Mutating a minibinder against an M67 family metallopeptidase

A tryptophan near the end of the target chain marks one side of this binding site, next to an acidic helix and an exposed strand edge. The target is an M67 family metallopeptidase from a Chloroflexota bacterium, possibly one domain of it. Every structure and outcome here is computed, and none is measured.

Target sequence: MSRIYLSEAQKQRIFHQLEQAYPEEAAGFLLGHMVEGYIAGADVVIDEVVPVDNVSDAGKKRRHFVIKPQDWMRLEDQADASGLRLIGCYHSHPDAPATPSAFDREHSYPDFLYIIVAVKKGRATDMRSYELGREGSHKHIMAVVSDEAWQEIMSWDHVQ

Starting binder, 91 residues: MSVERPDRDKLARAILELATVIAASEYLEKNENPGPVTSGDIVVYFSPEVEEDGDSQILRAYASPEDADEEDRVEIEARFKNNTITVDISD

This is the structural model for those sequences.
């Protein structure tokens, strides 16, 4: 099974953004690459966190995170310029559990990483990851690693 | 700017952390304690039992170079919470 690597520094950047937006939902995108897994399969490495403005085109704040086609295209261009891929997204659940809502599941894409962070009373208290297109499992194994370990992962062979 | 010797120690600990993460992920998938894992010159040995600590589980391990004396062993803690693994290496 694939593992997802997130550095401690990246986790703290995500948490800070989501806490600053509380009590409103906030979100962002994840750019990354794949590496040859140590035992089997390909693992996913998160390279960049790209926060998203939570204001809609009509100037209204979003109640639910939805990926628009133009955002997808812009992020793919940004990822290509960096030699990366658009691998997933994250968003907060203010005062609610870090589990997928019906809306999250109905608007999910296959083969796409979803990180959900519960922000209770302004503090990130729980983080979970999902791939919502996999049969029998909506959860990923995530490793939050030291910045030193993350740098070592960056030396691993990339795969497509 | 740090001294080169400390930088080598950080690399060794990073490699050890990653080897432990990989073995611990197998525990989550199979619900079986992993056997010893070798990565280069380093062998990681795992405790036969997992400890409960609130809403977390802890798998203890230790590591040493394959041909080193016991005094070079490093103690390791792999913690699991909600399918998330973190590793702490003692010194």
């Amino acid at each position: 099974m694939s593992r997802i690597y997130l550095s401690e520094a990246q986790k703290q950047r995500i948490f800070h953004q989501l806490e600053q937006a509380y009590p409103e939902e906030a979100a962002g995108f994840l750019l990354g690459h794949m590496v040859e897994g140590y035992i089997a399969g390909a693992d996913v490495v998160i390279d960049e966190v790209v926060p998203v403005d939570n204001v809609s085109d009509a100037g209204k704040k979003r109640r639910h995170f939805v990926i628009k086609p133009q955002d997808w295209m812009r992020l793919e261009d940004q990822a290509d310029a960096s030699g990366l891929r658009l691998i997933g997204c994250y968003h907060s659940h203010p005062d609610a559990p870090a589990t997928p809502s019906a809306f999250d599941r109905e608007h999910s894409y296959p083969d796409f990483l979803y990180i959900i962070v519960a922000v209770k009373k302004g503090r990130a208290t729980d983080m979970r990851s999902y791939e919502l297109g996999r049969e029998g499992s909506h959860k990923h194994i995530m490793a939050v690693v030291s910045d030193e370990a993350w740098q070592e992962i960056m030396s691993w062979d990339h795969v497509q | 700017m740090s001294v080169e010797r400390p930088d080598r120690d950080k690399l060794a600990r990073a490699i050890l952390e990653l080897a432990t993460v990989i073995a611990a992920s197998e525990y989550l998938e199979k619900n079986e304690n992993p056997g010893p894992v070798t990565s280069g010159d380093i062998v990681v040995y795992f405790s036969p039992e997992v400890e409960e600590d609130g809403d977390s589980q802890i798998l203890r391990a230790y590591a040493s170079p394959e041909d080193a004396d016991e005094e070079d062993r490093v103690e390791i803690e792999a913690r699991f919470k909600n399918n998330t693994i973190t590793v702490d290496i003692s010194d």

The binder lays its first helix across the site and pairs its sixth strand with the target's strand edge. Mutations are always in the binder. Each variant is built on, and compared with, the reference: the best design so far.

1. E26->R and I85->N. Helix residue E26 touches target I39; strand residue I85 rests on target I141 and makes backbone hydrogen bonds to M142 and V144. With both mutations, predicted recognition of the target deteriorates sharply. No reliable pose emerges. Arginine may be repelled by target R3, or asparagine may be too polar beside I141.

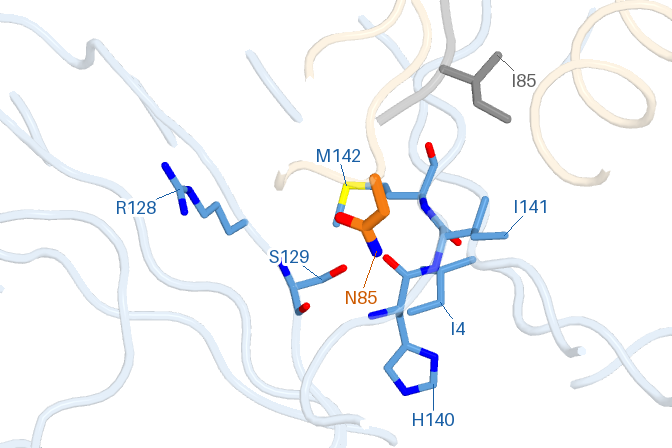
I85->N laid onto the reference pose near target I141 and M142, with the old side chain gray, the new one orange and target residues blue. Here and below, any dashes link polar atoms that lie close in one sampled model; the description keeps to bonds found in a majority of the models.

2. E17->A and L18->V. E17 hydrogen-bonds to target S146, while L18 nestles among target A149, E152, I153 and W156. This binder is likely far looser than the reference. The model cannot place it with confidence. Both side chains shrink, presumably sacrificing hydrogen bonds and hydrophobic reach together.

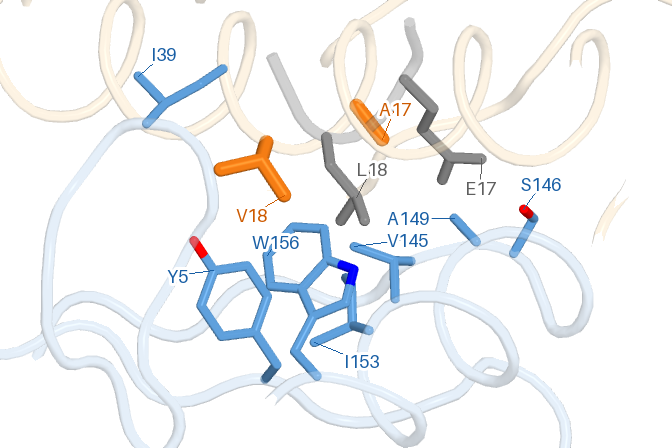
L18->V and E17->A with target S146, A149, I153 and W156.

3. L11->R and T84->V. L11 only grazes target E152, and T84 skims target M127, M142 and V144. The pair yields a binder predicted to grip more firmly, and it becomes the reference. R11 forms a salt bridge with E152, V84 settles against M142, and binder L18 gains target Y5 and Y38. Charge pairing and a less polar strand could each contribute.

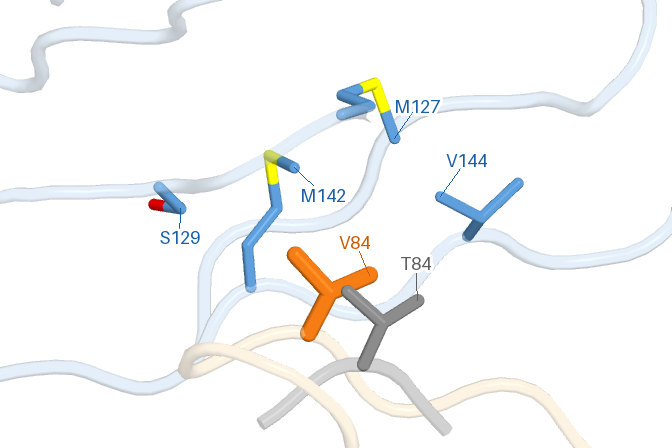
T84->V with target M127, M142 and V144.

4. A14->K, S25->I, D55->E and N83->V. A14 lies against target E148 and A149, S25 hydrogen-bonds to target R3, and D55 has no lasting contact. N83 bonds to target H138, H140 and M142. The computed verdict is strongly destabilizing for binding. No convincing complex forms. Crowding at position 14 or loss of the serine hydroxyl could be responsible.

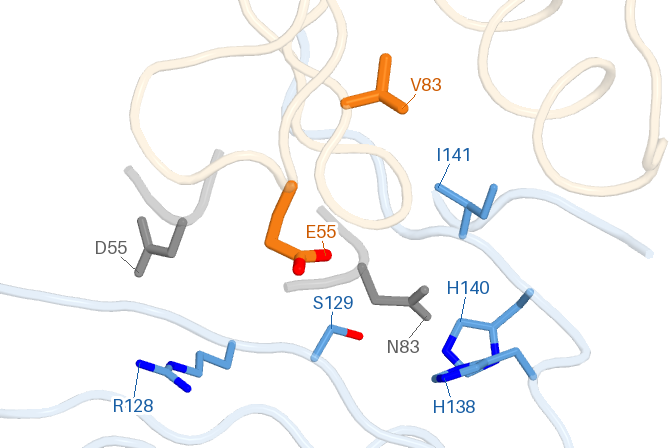
N83->V and D55->E laid onto the reference pose, with target H138, H140 and I141.

5. R11->W, A14->D, E26->K and N82->D. R11 pairs with target E152, A14 touches E148 and A149, E26 meets I39, and loop residue N82 lies along R128. Predicted affinity falls steeply. W11 and K26 lose touch with the target, and D14 sits near the like-charged E152. D82 bridges to target R128 but also approaches D126. Poorer charge matching seems the likely cost.

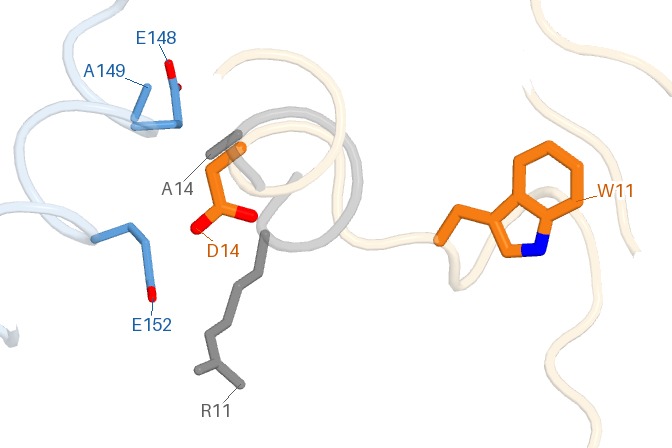
A14->D and R11->W with target E148, A149 and E152.

6. E17->R and A19->V. E17 bonds to the side chain and backbone of target S146; A19 brushes target Y38. The variant performs far worse than the reference in prediction. Its placement is uncertain. Arginine cannot accept hydrogen bonds as glutamate does, a plausible cause, although the valine is not tested separately.

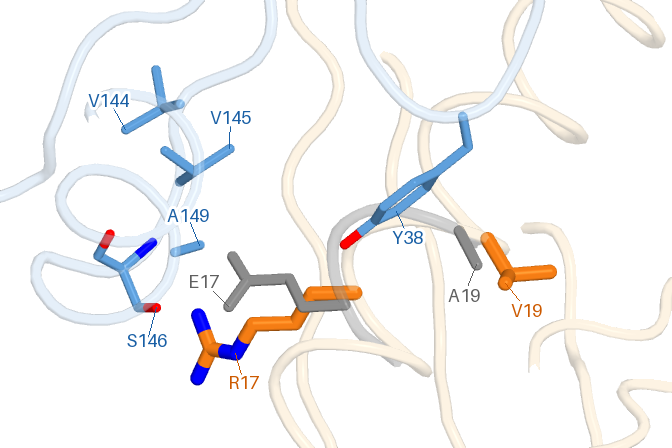
E17->R and A19->V laid onto the reference pose near target Y38 and S146.

7. E17->Q, I22->T, E29->D and F80->Y. E17 holds target S146, I22 touches R3, Y38 and I39, and E29 touches M1; F80 makes no steady contact. Predicted recognition continues about unaltered, and the reference stays. Q17 keeps both bonds to S146, suggesting that hydrogen bonding matters more than charge here. T22 retains target Y38 and I39, D29 retains M1, and Y80 reaches I141.

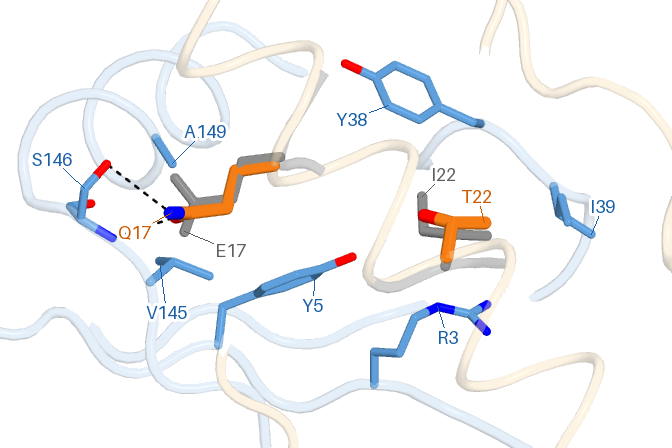
E17->Q and I22->T with target Y38, I39 and S146.

8. L18->F and E29->R. L18 contacts target Y5, Y38, A149, E152, I153 and W156; E29 lies against target M1. The resulting binder is likely looser than the reference. F18 gains V145 but loses Y38, E152 and W156, and R29 leaves the target. The flat ring may fit this hollow less well than a branched chain.

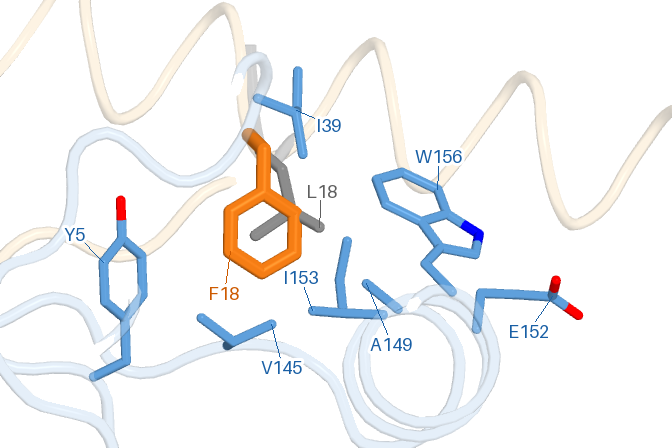
L18->F with target Y5, V145, I153 and W156.

9. R11->Y and N82->T. R11 makes the salt bridge to target E152, and N82 touches target R128 while pairing its backbone with S129. These mutations yield a much weaker modelled grip. Y11 hardly reaches E152, and T82 keeps R128 but drops the backbone bond. Both aromatic replacements of R11 forfeit the salt bridge, which probably contributes.

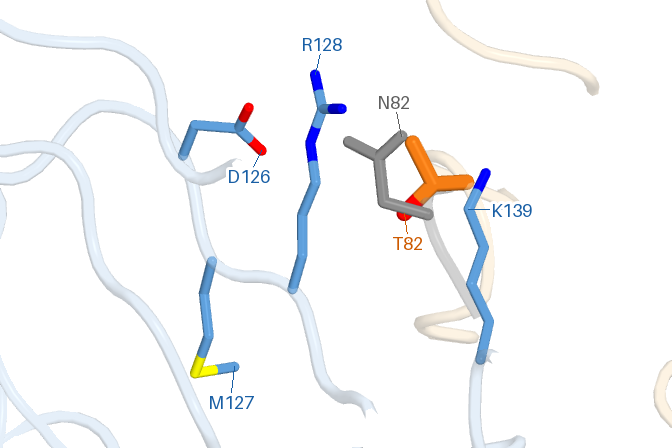
N82->T with target D126, M127 and R128.

10. A14->Y and I85->Q. A14 sits close against target E148 and A149, and I85 covers target I141 and A143. The predicted effect on binding is severely destabilizing. No trustworthy pose results. Tyrosine may be too bulky between the helices, and glutamine again puts an amide on a nonpolar patch.

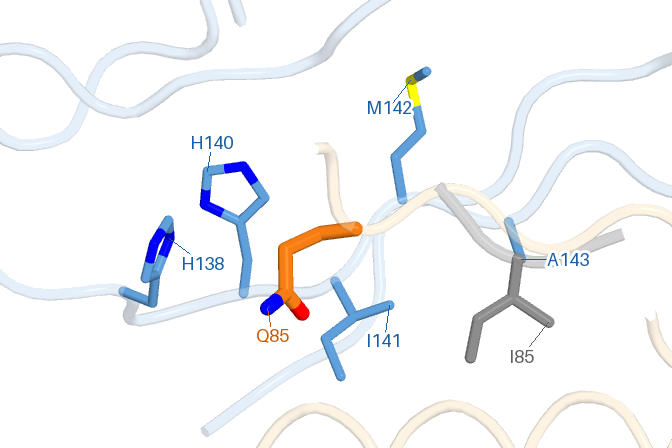
I85->Q laid onto the reference pose near target I141, M142 and A143.

11. S39->L and N83->G. S39, on the first strand, has no regular target contact; N83 bonds to target H138 and H140 and, through its backbone, M142. Predicted affinity rises, and this variant becomes the reference. G83 keeps only the M142 bond, L39 grazes target Y38 and I39, and binder V84 gains target M127. The histidine contacts appear dispensable; glycine may ease the turn into the strand.

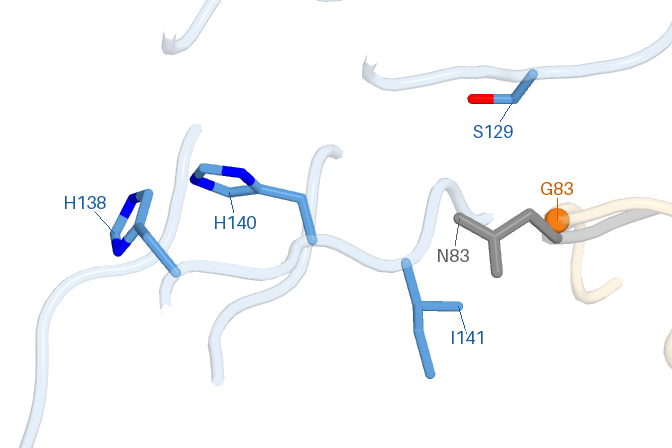
N83->G with target S129, H138 and H140.

12. A19->I and E70->P. A19 lightly touches target Y38, and loop residue E70 has no persistent contact. The variant is computed to perform on par with the reference and is not kept. I19 now leans on Y38, but binder L18 loses that ring, perhaps an even trade. P70 stays clear of the target.

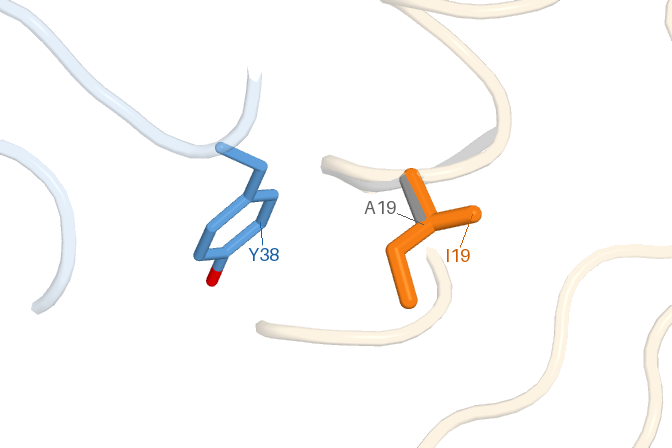
A19->I with target Y38.

13. I15->M and S25->N. I15 rests on target E152, and S25 hydrogen-bonds to target R3. With these changes, predicted recognition deteriorates. M15 adds target Y38 while binder L18 and I22 lose it, and N25 touches R3 without the hydrogen bond. Serine's short hydroxyl may suit that spot better.

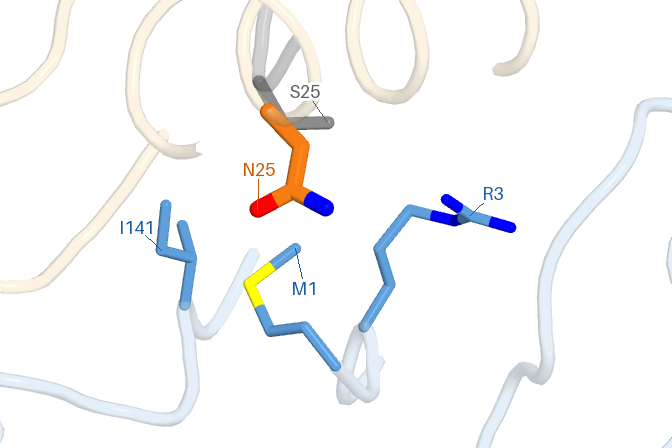
S25->N with target M1, R3 and I141.

14. N82->D and I85->A. N82 lies along target R128, and I85 covers target I141 and A143. Binding is likely on par with the reference, which stands. D82 adds a salt bridge to R128; A85 loses the side-chain contacts but preserves the backbone bonds to target M142 and V144. Gain and loss may cancel, or position 85 may depend mainly on its backbone.

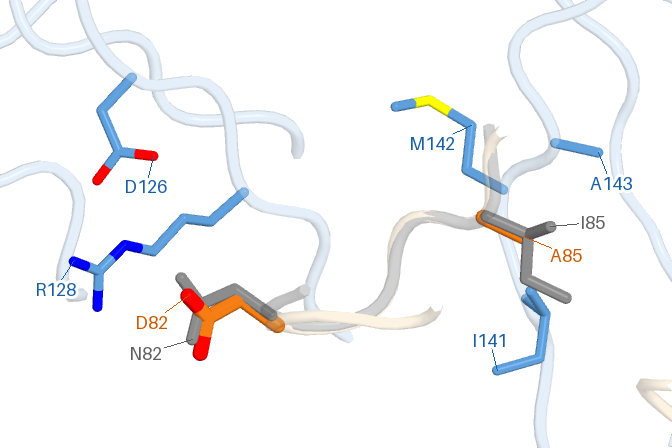
I85->A and N82->D with target R128, I141 and M142.

15. I15->K and E26->Y. I15 touches target E152, and in this reference E26 forms a salt bridge with target R3. The result is a binder expected to grip far less firmly. K15 touches E152 without forming a salt bridge, and Y26 lies against target I39. Losing the charge pair with R3 is a plausible cost, as is burying part of a lysine.

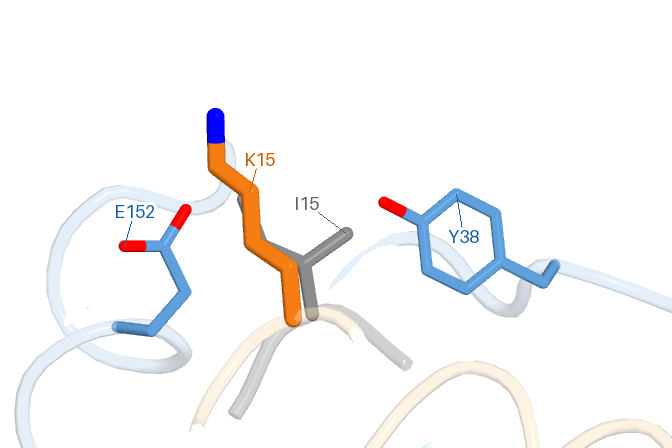
I15->K with target Y38 and E152.

16. E29->W and V84->E. E29 touches target M1, and V84 sits on target M127 and M142. The modelled verdict is destabilizing for binding. W29 spreads over target M1, S2, R3 and I141. E84 pairs with target K11 and touches V144 but leaves both methionines, while binder N82 loses its backbone bond to target S129. The new contacts apparently cannot offset the disturbance around the strand.

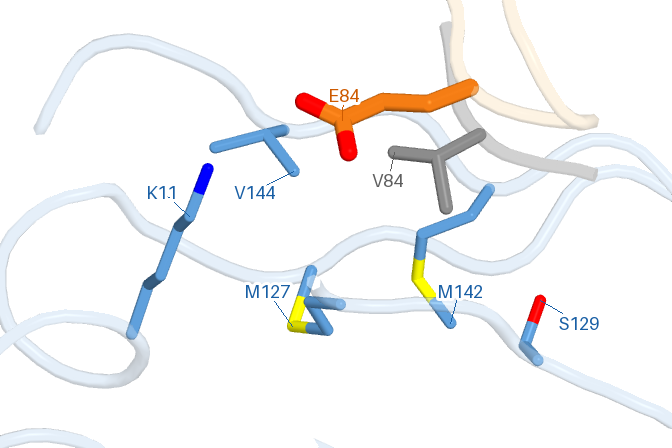
V84->E with target K11, M127 and M142.

17. A19->I, S47->A, P65->R and A68->G. A19 brushes target Y38; the other three have no stable target contact. Predicted affinity rises, and all four are carried forward. I19 again takes Y38 over from binder L18, and the others remain off the interface. Since A19->I gave no net gain alongside E70->P, the contacts do not explain this improvement.

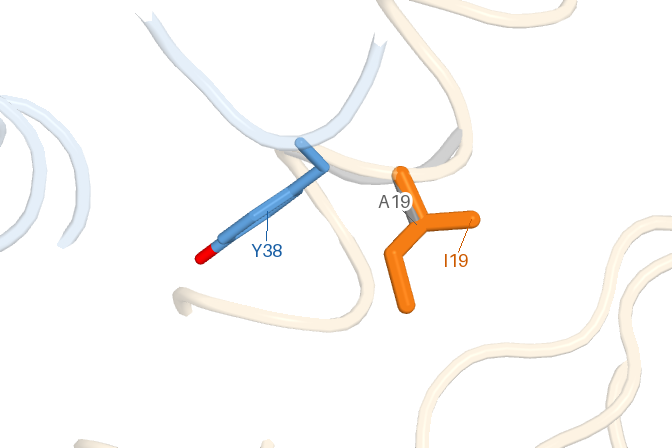
A19->I beside target Y38.

Variant 17 is the best design overall, predicted to bind far better than the start, with a confidently modelled interface. It carries L11->R, A19->I, S39->L, S47->A, P65->R, A68->G, N83->G and T84->V.

Final binder: MSVERPDRDKRARAILELITVIAASEYLEKNENPGPVTLGDIVVYFAPEVEEDGDSQILRAYASREDGDEEDRVEIEARFKNGVITVDISD

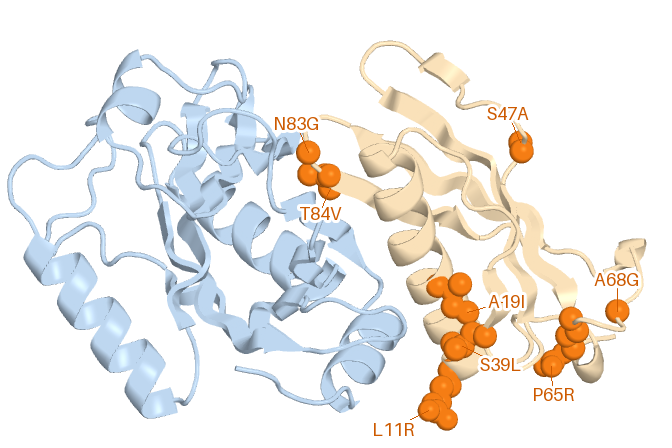
The final complex, target pale blue and binder pale orange, with side chains that differ from the start as orange spheres.

Because every variant combines mutations, preferences at single positions are inferences. On the binder helix, the predictions favor arginine at 11 facing target E152, a small alanine at 14, and leucine at 18 reaching target Y5, I153 and W156. They favor glutamate or glutamine at 17 for target S146, branched nonpolar side chains at 15, 19 and 22 around target Y38, and serine at 25 with glutamate at 26 for target R3.

At the strand edge, they favor intact backbone bonds from binder 82, 83 and 85 to target S129, M142 and V144. Asparagine or aspartate fits at 82, glycine at 83, valine at 84, and a nonpolar residue at 85. The substitutions to avoid, on these predictions, are aromatics at 11, bulk or charge at 14, a smaller or aromatic residue at 18, alanine or arginine at 17, loss of the acid at 26, an acid at 84, and amides at 85.